The target is PTS Lac IIA from Bombilactobacillus mellifer.

Target sequence: MAAIPTHLEILMGLIITGCNAKGAAFEAIKAAKKQNFVQALQKLQESDQFLSQAQQTQSQMLTETVAKKQSTVTFLMIHAQDHLMNARTFRDLAGELVDVYQQLLDHSN

Starting minibinder sequence: SEEEKEAEIDELLIEAYFLMARVADKVSRMIDNGDDVDEVRSLRDKLNAKFAAVKAAKKAGDIERLKELIEELKAL

Folding the sequences together gives this model.
């Protein structure tokens, strides 16, 4: 049986990576509001990088952890999935908002 | 014993990870509320730093450092 702290460390890493992805997307929105579209796009790319890293790790964890029955592992796995799903939706909507701000600037000239 | 030390480390890590999950939830709520982006980034940076410190303390088997980190996490 794999060490429980190692599984929890990986799951905590997923939670934190999701948090970072959502944070980067939030910064992208704020940059776009200030008409800094270079930074906005850079922050969306950072958000995508966090999400890509998390998805790769999440795939590995599902393969390795399915047999685990510990309530602590189950709680953090559900929490990690919640953070990742939330971050992905937020990043996609942030991208749409960046596009809207850009179109507003383009039409206001 | 080594088994007792490993069990204590495991218990401290579980507590630390749950506290970090609470901080991550707070960051997510701050973003949802549209809080100041610099305040959000500051708490994110602290969370990332605490995770790195907990991993280092785990690797070192440093029970006293884990206890310190837990108290610091409670203050976030």
């Amino acid at each position: 049986m794999a060490a429980i702290p190692t599984h929890l460390e990986i799951l905590m890493g997923l939670i934190i990576t999701g948090c970072n992805a959502k944070g980067a997307a939030f910064e992208a929105i704020k940059a776009a509001k200030k008409q800094n579209f270079v930074q906005a796009l850079q922050k969306l790319q950072e958000s995508d990088q966090f999400l890509s890293q998390a998805q790769q790790t999440q795939s590995q964890m599902l393969t390795e952890t399915v047999a685990k029955k510990q309530s602590t592992v189950t709680f953090l796995m559900i929490h990690a999935q919640d953070h990742l799903m939330n971050a992905r939706t937020f990043r996609d909507l942030a991208g749409e908002l960046v596009d809207v701000y850009q179109q507003l600037l383009d039409h206001s000239n | 014993s080594e088994e007792e030390k490993e069990a204590e480390i495991d218990e401290l890590l579980i507590e630390a990870y749950f506290l970090m999950a609470r901080v991550a939830d707070k960051v997510s709520r701050m973003i949802d509320n549209g809080d100041d982006v610099d305040e959000v980034r500051s708490l994110r940076d602290k969370l990332n730093a605490k995770f790195a410190a907990v991993k280092a303390a785990k690797k070192a088997g440093d029970i006293e450092r884990l206890k310190e980190l837990i108290e610091e996490l409670k203050a976030l």

Every structure and binding outcome here is computed, and nothing has been measured.

What do the binder replacements L13H, in helix 1, and K58R, in helix 2, do together?

Prediction: The pair is predicted to be damaging, so the starting design remains the template. Lys58 formed a salt bridge with the target's Glu9, whereas arginine, despite its matching charge, only grazes Thr6. His13 trades leucine's faint touch on target Pro5 for one on Thr6. Either replacement could be responsible.

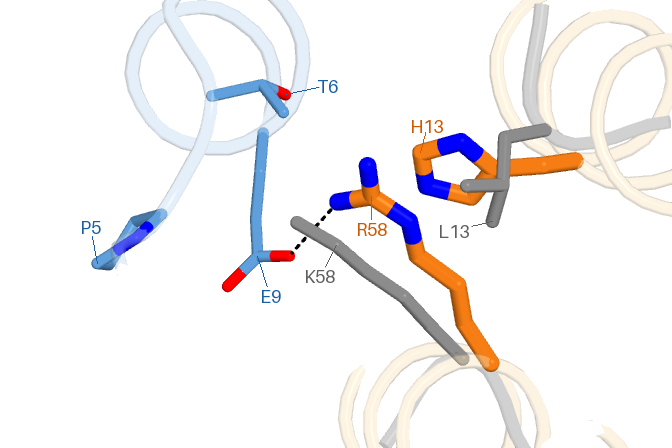
K58R and L13H near target Pro5, Thr6 and Glu9, with old side chains gray, new ones orange and target residues blue. In every panel, a dashed line is a polar contact in that particular model; the description keeps to bonds found in a majority of the models.

How does M20L, in helix 1, compare with the template?

Prediction: It is computed to be highly favorable and becomes the template. Leucine rests against the target's Met12, as methionine did. Elsewhere, binder Leu47 gains contact with target Cys19, and binder Lys58 hydrogen-bonds to target Thr6. The less flexible leucine may seat the binder better, though the contacts hardly explain so large a gain.

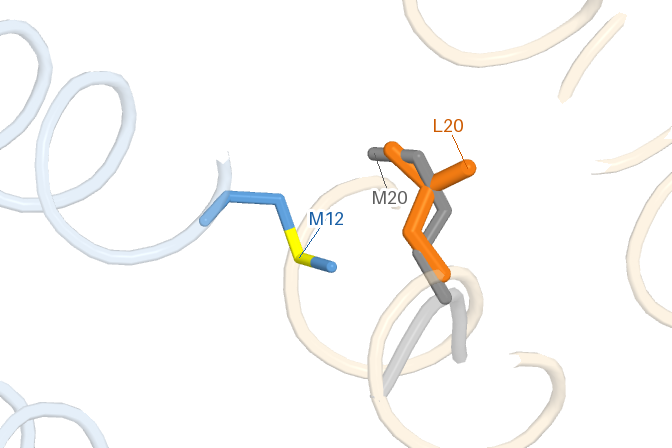
M20L beside target Met12.

What happens with S28N and D32M, both in helix 1?

Prediction: This mutant is expected to hurt binding badly and is dropped. Ser28 and Asp32 held the target's Lys22 through a hydrogen bond and a salt bridge. Asn28 bonds to target His83 instead, and uncharged Met32 merely brushes Lys22 and Phe90. Depriving the lysine of both polar partners is the likely cost.

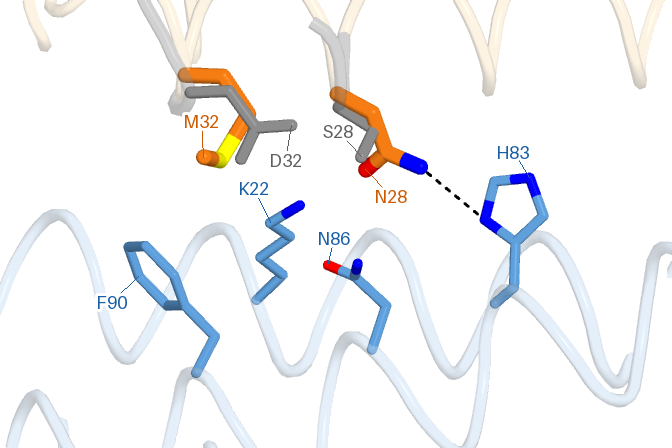
S28N and D32M with target Lys22, His83, Asn86 and Phe90.

What follows from the neighboring helix 1 replacements L20F and A21V?

Prediction: They are predicted to be tolerated, with no clear gain, and the template stands. Phe20 keeps the target's Met12 and adds Ile16, while position 21 shifts from Met12 to Ile15 and His79. Losses nearby, including binder Phe18's contact with target Thr72, may offset the added hydrophobic packing.

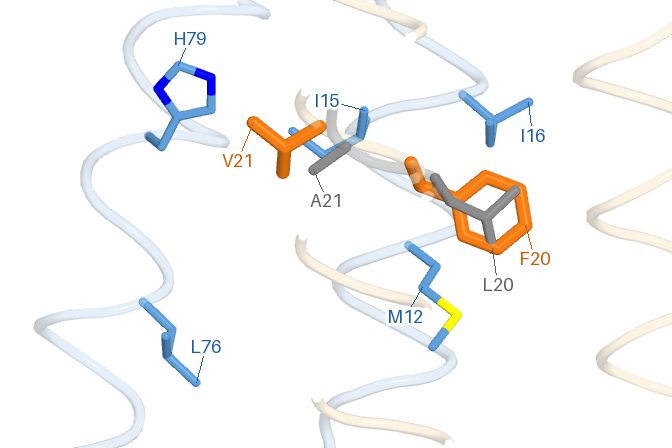
A21V and L20F among target Met12, Ile15, Ile16, Leu76 and His79.

How does the binder fare with D25L in helix 1 and R44E in helix 2?

Prediction: The combination is computed to be strongly unfavorable and is discarded. Asp25 hydrogen-bonded to the target's His79 and His83, but leucine finds no lasting partner. Arg44 bonded to target Asn20 and formed a salt bridge with Glu27. Glutamate loses both interactions and may repel Glu27, so each replacement is a plausible culprit.

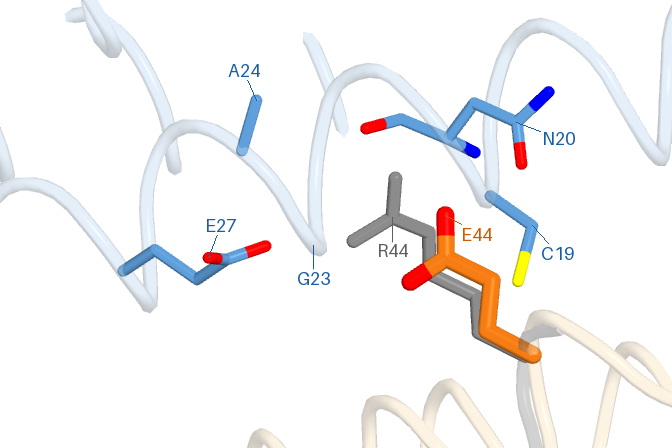
R44E with target Cys19, Asn20, Gly23, Ala24 and Glu27.

What does L13H do alone in the current template?

Prediction: It is predicted to be very harmful and is not kept. Leucine only skimmed the target's Pro5, and histidine makes no consistent contact. Yet binder Asp10, Phe51 and Lys58 lose interactions with target Pro5, Glu9 and Thr6, respectively. Leu13 may support this end of the interface indirectly, which could also account for the earlier L13H mutant.

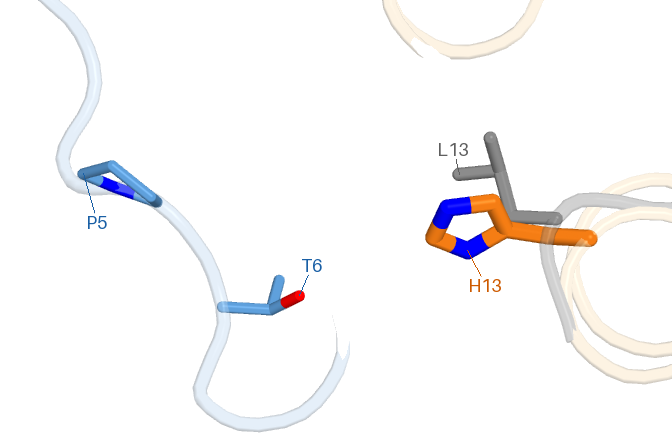
L13H near target Pro5 and Thr6.

What is the effect of A24R in helix 1 with K55Y in helix 2?

Prediction: The pair is predicted to be harmless but no real help, leaving the template unchanged. Arg24 lies against the target's Ile15, Cys19 and His83, which alanine scarcely reached. Tyr55 contacts target Glu9, as lysine did. Binder Asp25 loses its bond to target His79, perhaps canceling any benefit.

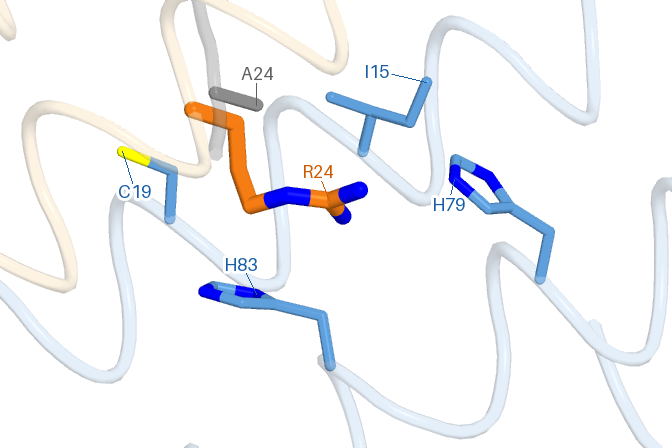
A24R with target Ile15, Cys19, His79 and His83.

How does V37P, in helix 2, affect the binder?

Prediction: It is expected to hurt considerably, and valine stays. Val37 nestled against the target's Phe26, Glu27 and Lys30, while proline misses Glu27. That seems a small loss for such an outcome, so proline's rigid backbone and missing amide hydrogen may also disturb the helix.

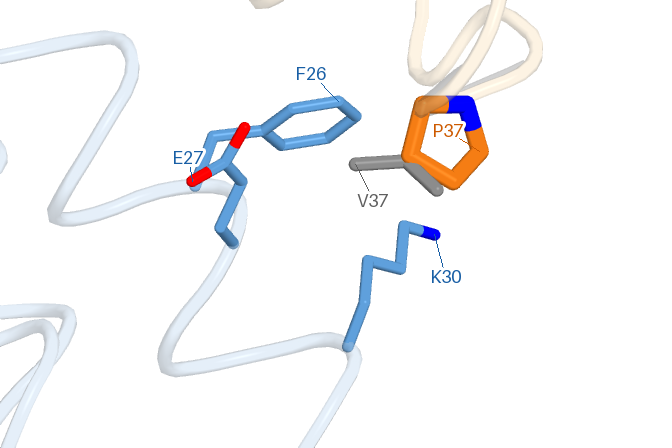
V37P against target Phe26, Glu27 and Lys30.

What comes of A21L and V27I in helix 1?

Prediction: This mutant is predicted to be advantageous and is the new template. Ala21 touched the target's Met12, whereas leucine reaches Ile15, Phe75 and His79. Ile27 retains valine's contact with target Cys19. Better filling of a largely hydrophobic patch may outweigh binder Asp25's lost contacts with His79, though neither replacement is tested alone.

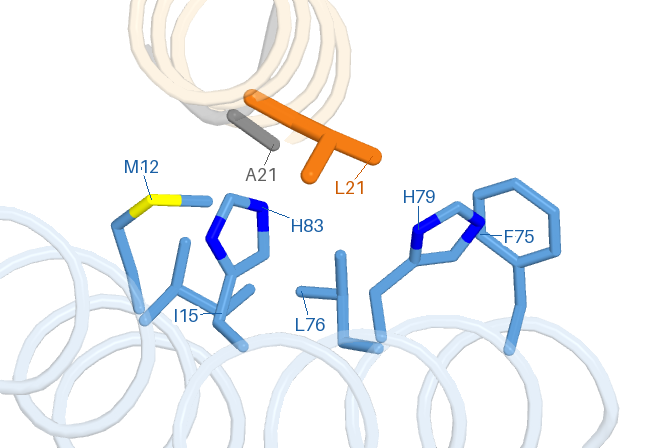
A21L among target Met12, Ile15, Phe75, Leu76, His79 and His83.

What happens when Y17R in helix 1 accompanies N48M in helix 2?

Prediction: Together they are computed to be severely unfavorable, and neither is retained. Tyr17 covered the target's Leu8, Glu9 and Met12. Arginine loses Glu9 despite their opposite charges, and puts a charge beside the two hydrophobic residues. Met48 touches target Asn20 without asparagine's hydrogen bond. Both probably match their surroundings less well.

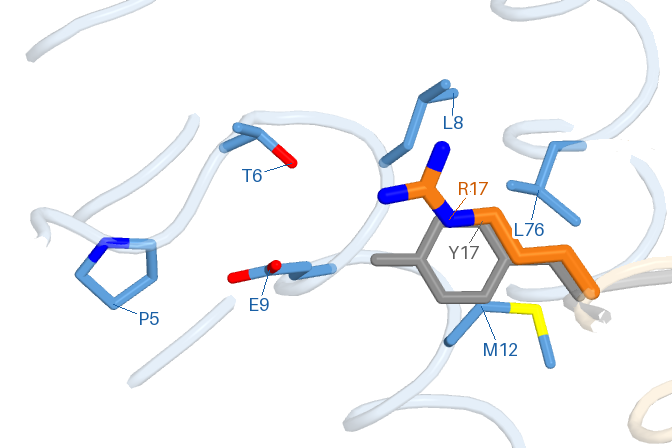
Y17R with target Pro5, Thr6, Leu8, Glu9, Met12 and Leu76.

What do A24S in helix 1 and G34S in the following loop contribute?

Prediction: They are predicted to be tolerated without benefit, so the template holds. Ser24, like alanine, only brushes the target around Ile15, Cys19 and His83. Ser34 adds a hydrogen bond to target Lys30 that glycine lacked, but competition from water may make it worth little.

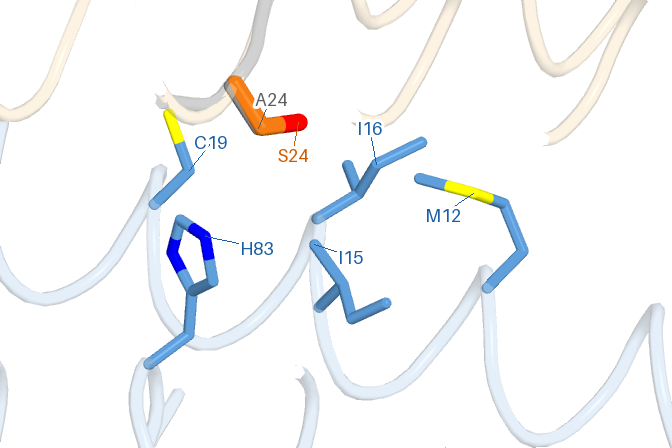
A24S near target Met12, Ile15, Ile16, Cys19 and His83.

How do F18L in helix 1 and V37N in helix 2 compare with the template?

Prediction: They are predicted to be harmful and are set aside. Phe18 leaned on the target's Thr72 and Phe75, and leucine holds neither. Polar Asn37 keeps target Lys30 but gives up valine's contacts with Phe26 and Glu27. Poorer packing at either site could explain the decline.

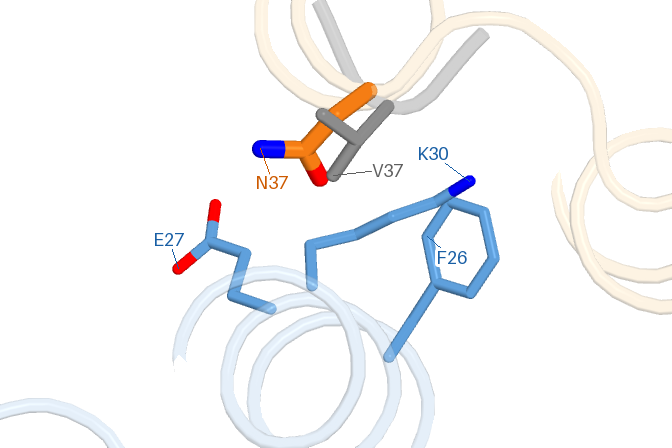
V37N beside target Phe26, Glu27 and Lys30.

What results from F18H and L19A in helix 1, R41M in helix 2 and A75G in helix 3?

Prediction: The set is predicted to be helpful, and all four enter the template. His18 keeps a ring against the target's Phe75 but loses Thr72. Arg41 had a salt bridge with target Glu27, yet sat near the like-charged Lys43. Methionine removes that possible repulsion and lies against Gly23 and Glu27. Binder Arg44 also loses its bridge to Glu27, and now bonds to the backbone of target Asn20. Binder positions 19 and 75 make no stable target contact before or after. No single replacement can take the credit.

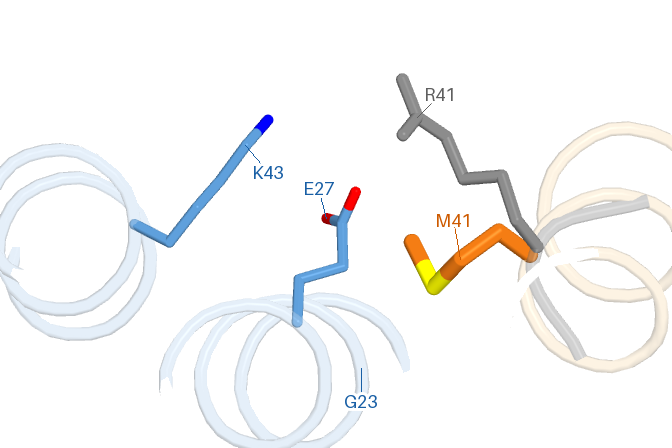
R41M with target Gly23, Glu27 and Lys43.

What does L20I do in helix 1?

Prediction: The isomer is computed to be unfavorable, so leucine remains. Isoleucine keeps the target's Met12 and adds Ile16, but binder Ile14, Tyr17 and His18 lose target Thr72, Glu9 and Phe75, respectively. Branching next to the backbone may shift how the helix sits.

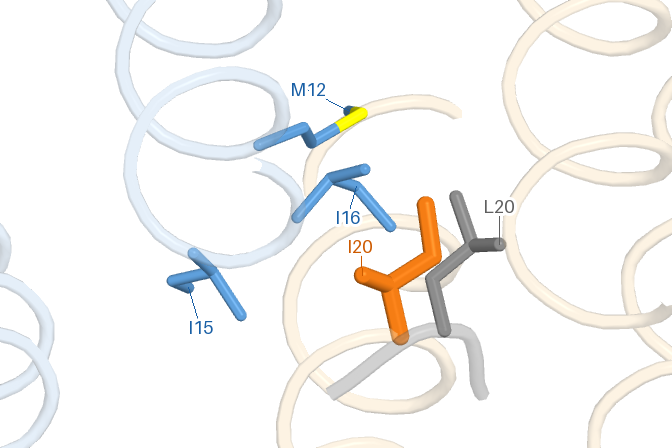
L20I with target Met12, Ile15 and Ile16.

How does a mutant with D10E in helix 1 and F51W in helix 2 fare?

Prediction: It is expected to hurt binding and is not adopted. Position 10 moves from grazing the target's Pro5 to grazing Leu8. Trp51 adds target Glu9 to phenylalanine's contacts with Met12, Gly13 and Ile16. Binder Tyr17 loses Leu8 and Glu9, suggesting that the larger ring may displace it.

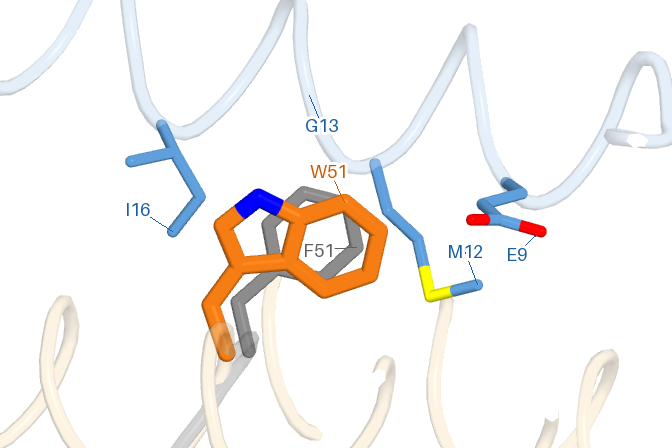
F51W against target Glu9, Met12, Gly13 and Ile16.

What if F51W is paired with A24E in helix 1?

Prediction: This pair is predicted to be damaging, and the template stays. Glu24 presses on the target's Ile15 and Cys19 and hydrogen-bonds to His83, all faint contacts for alanine. Trp51 again adds target Glu9, while binder His18 loses target Phe75. Tryptophan is suspect in both mutants, but burying glutamate's charge could also be costly.

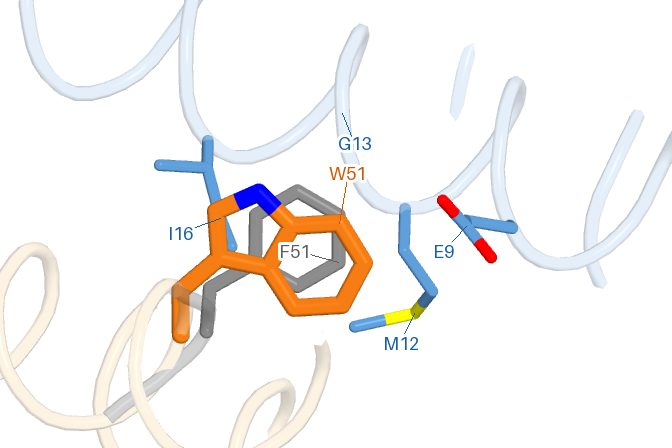
F51W, from the mutant with A24E, beside target Glu9, Met12, Gly13 and Ile16.

What is the outcome of D10I and D25S in helix 1?

Prediction: They are computed to be unfavorable and are left out. Ile10 sits more firmly on the target's Pro5 than aspartate did, and Ser25 preserves the hydrogen bond to His83. These contacts do not explain the decline, although neutral serine may be a weaker partner than aspartate.

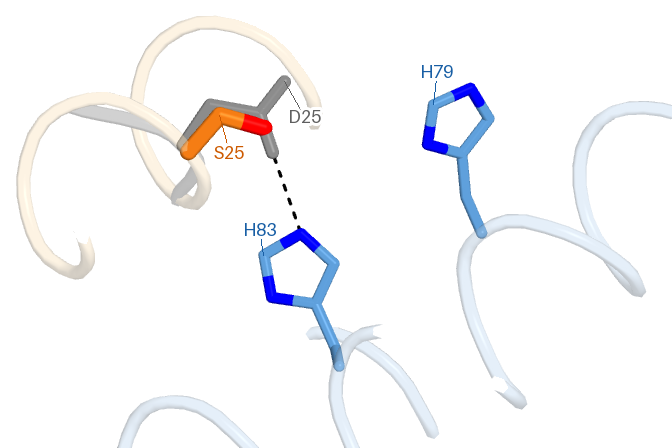
D25S near target His79 and His83.

What does L47A do in helix 2?

Prediction: It is predicted to be harmful, and leucine is kept. Leu47 covered the target's Ile16 and Cys19, whereas alanine just reaches Ile16, probably leaving a hydrophobic gap.

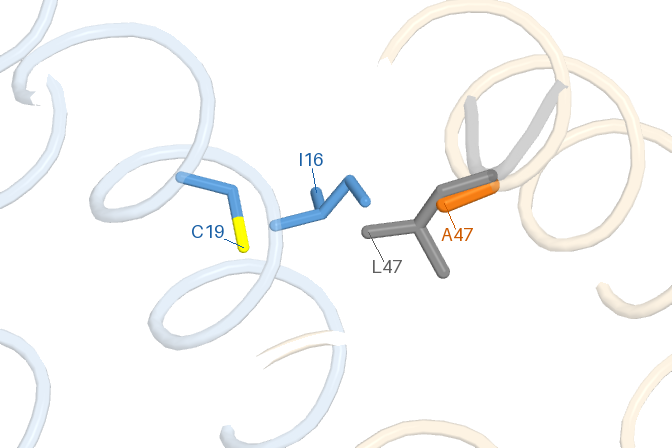
L47A beside target Ile16 and Cys19.

The best design combines F18H, L19A, M20L, A21L, V27I, R41M and A75G. It is predicted to be far better than the start, with a confidently modelled interface.

Final sequence: SEEEKEAEIDELLIEAYHALLRVADKISRMIDNGDDVDEVMSLRDKLNAKFAAVKAAKKAGDIERLKELIEELKGL

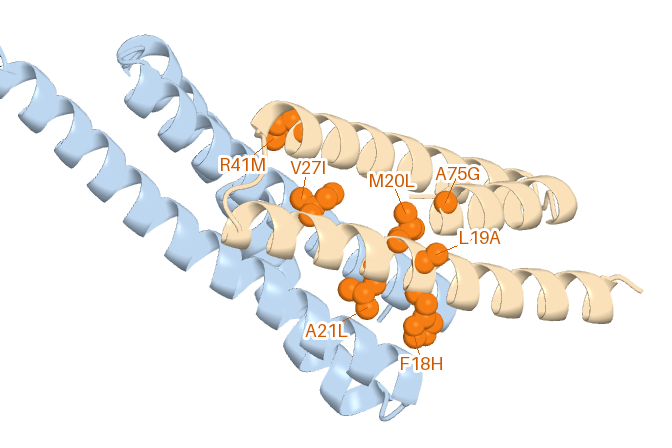
The final complex, with the target pale blue, the binder pale orange and side chains that differ from the start as orange spheres.

The predictions favor a binder whose two helices cover the target's hydrophobic surface with well-fitted side chains. Binder Tyr17, Leu20 and Phe51 surround target Met12. Binder Leu21 and a ring at position 18 meet Phe75, binder Ile27 and Leu47 cover Cys19, and binder Ile31, Val37 and Val40 gather on Phe26.

They also favor keeping polar partners: binder Ser28 and Asp32 for target Lys22, Asp25 for His83, Arg44 and Asn48 for Asn20, and Lys58 for Glu9. This evidence comes from paired replacements, so individual contributions are uncertain.

The clearest things to avoid in the binder are histidine at 13, isoleucine at 20, proline at 37 and alanine at 47, with tryptophan at 51 also doubtful. Added contacts are not enough on their own, since several mutants gain them locally, lose others nearby and are predicted to be no better.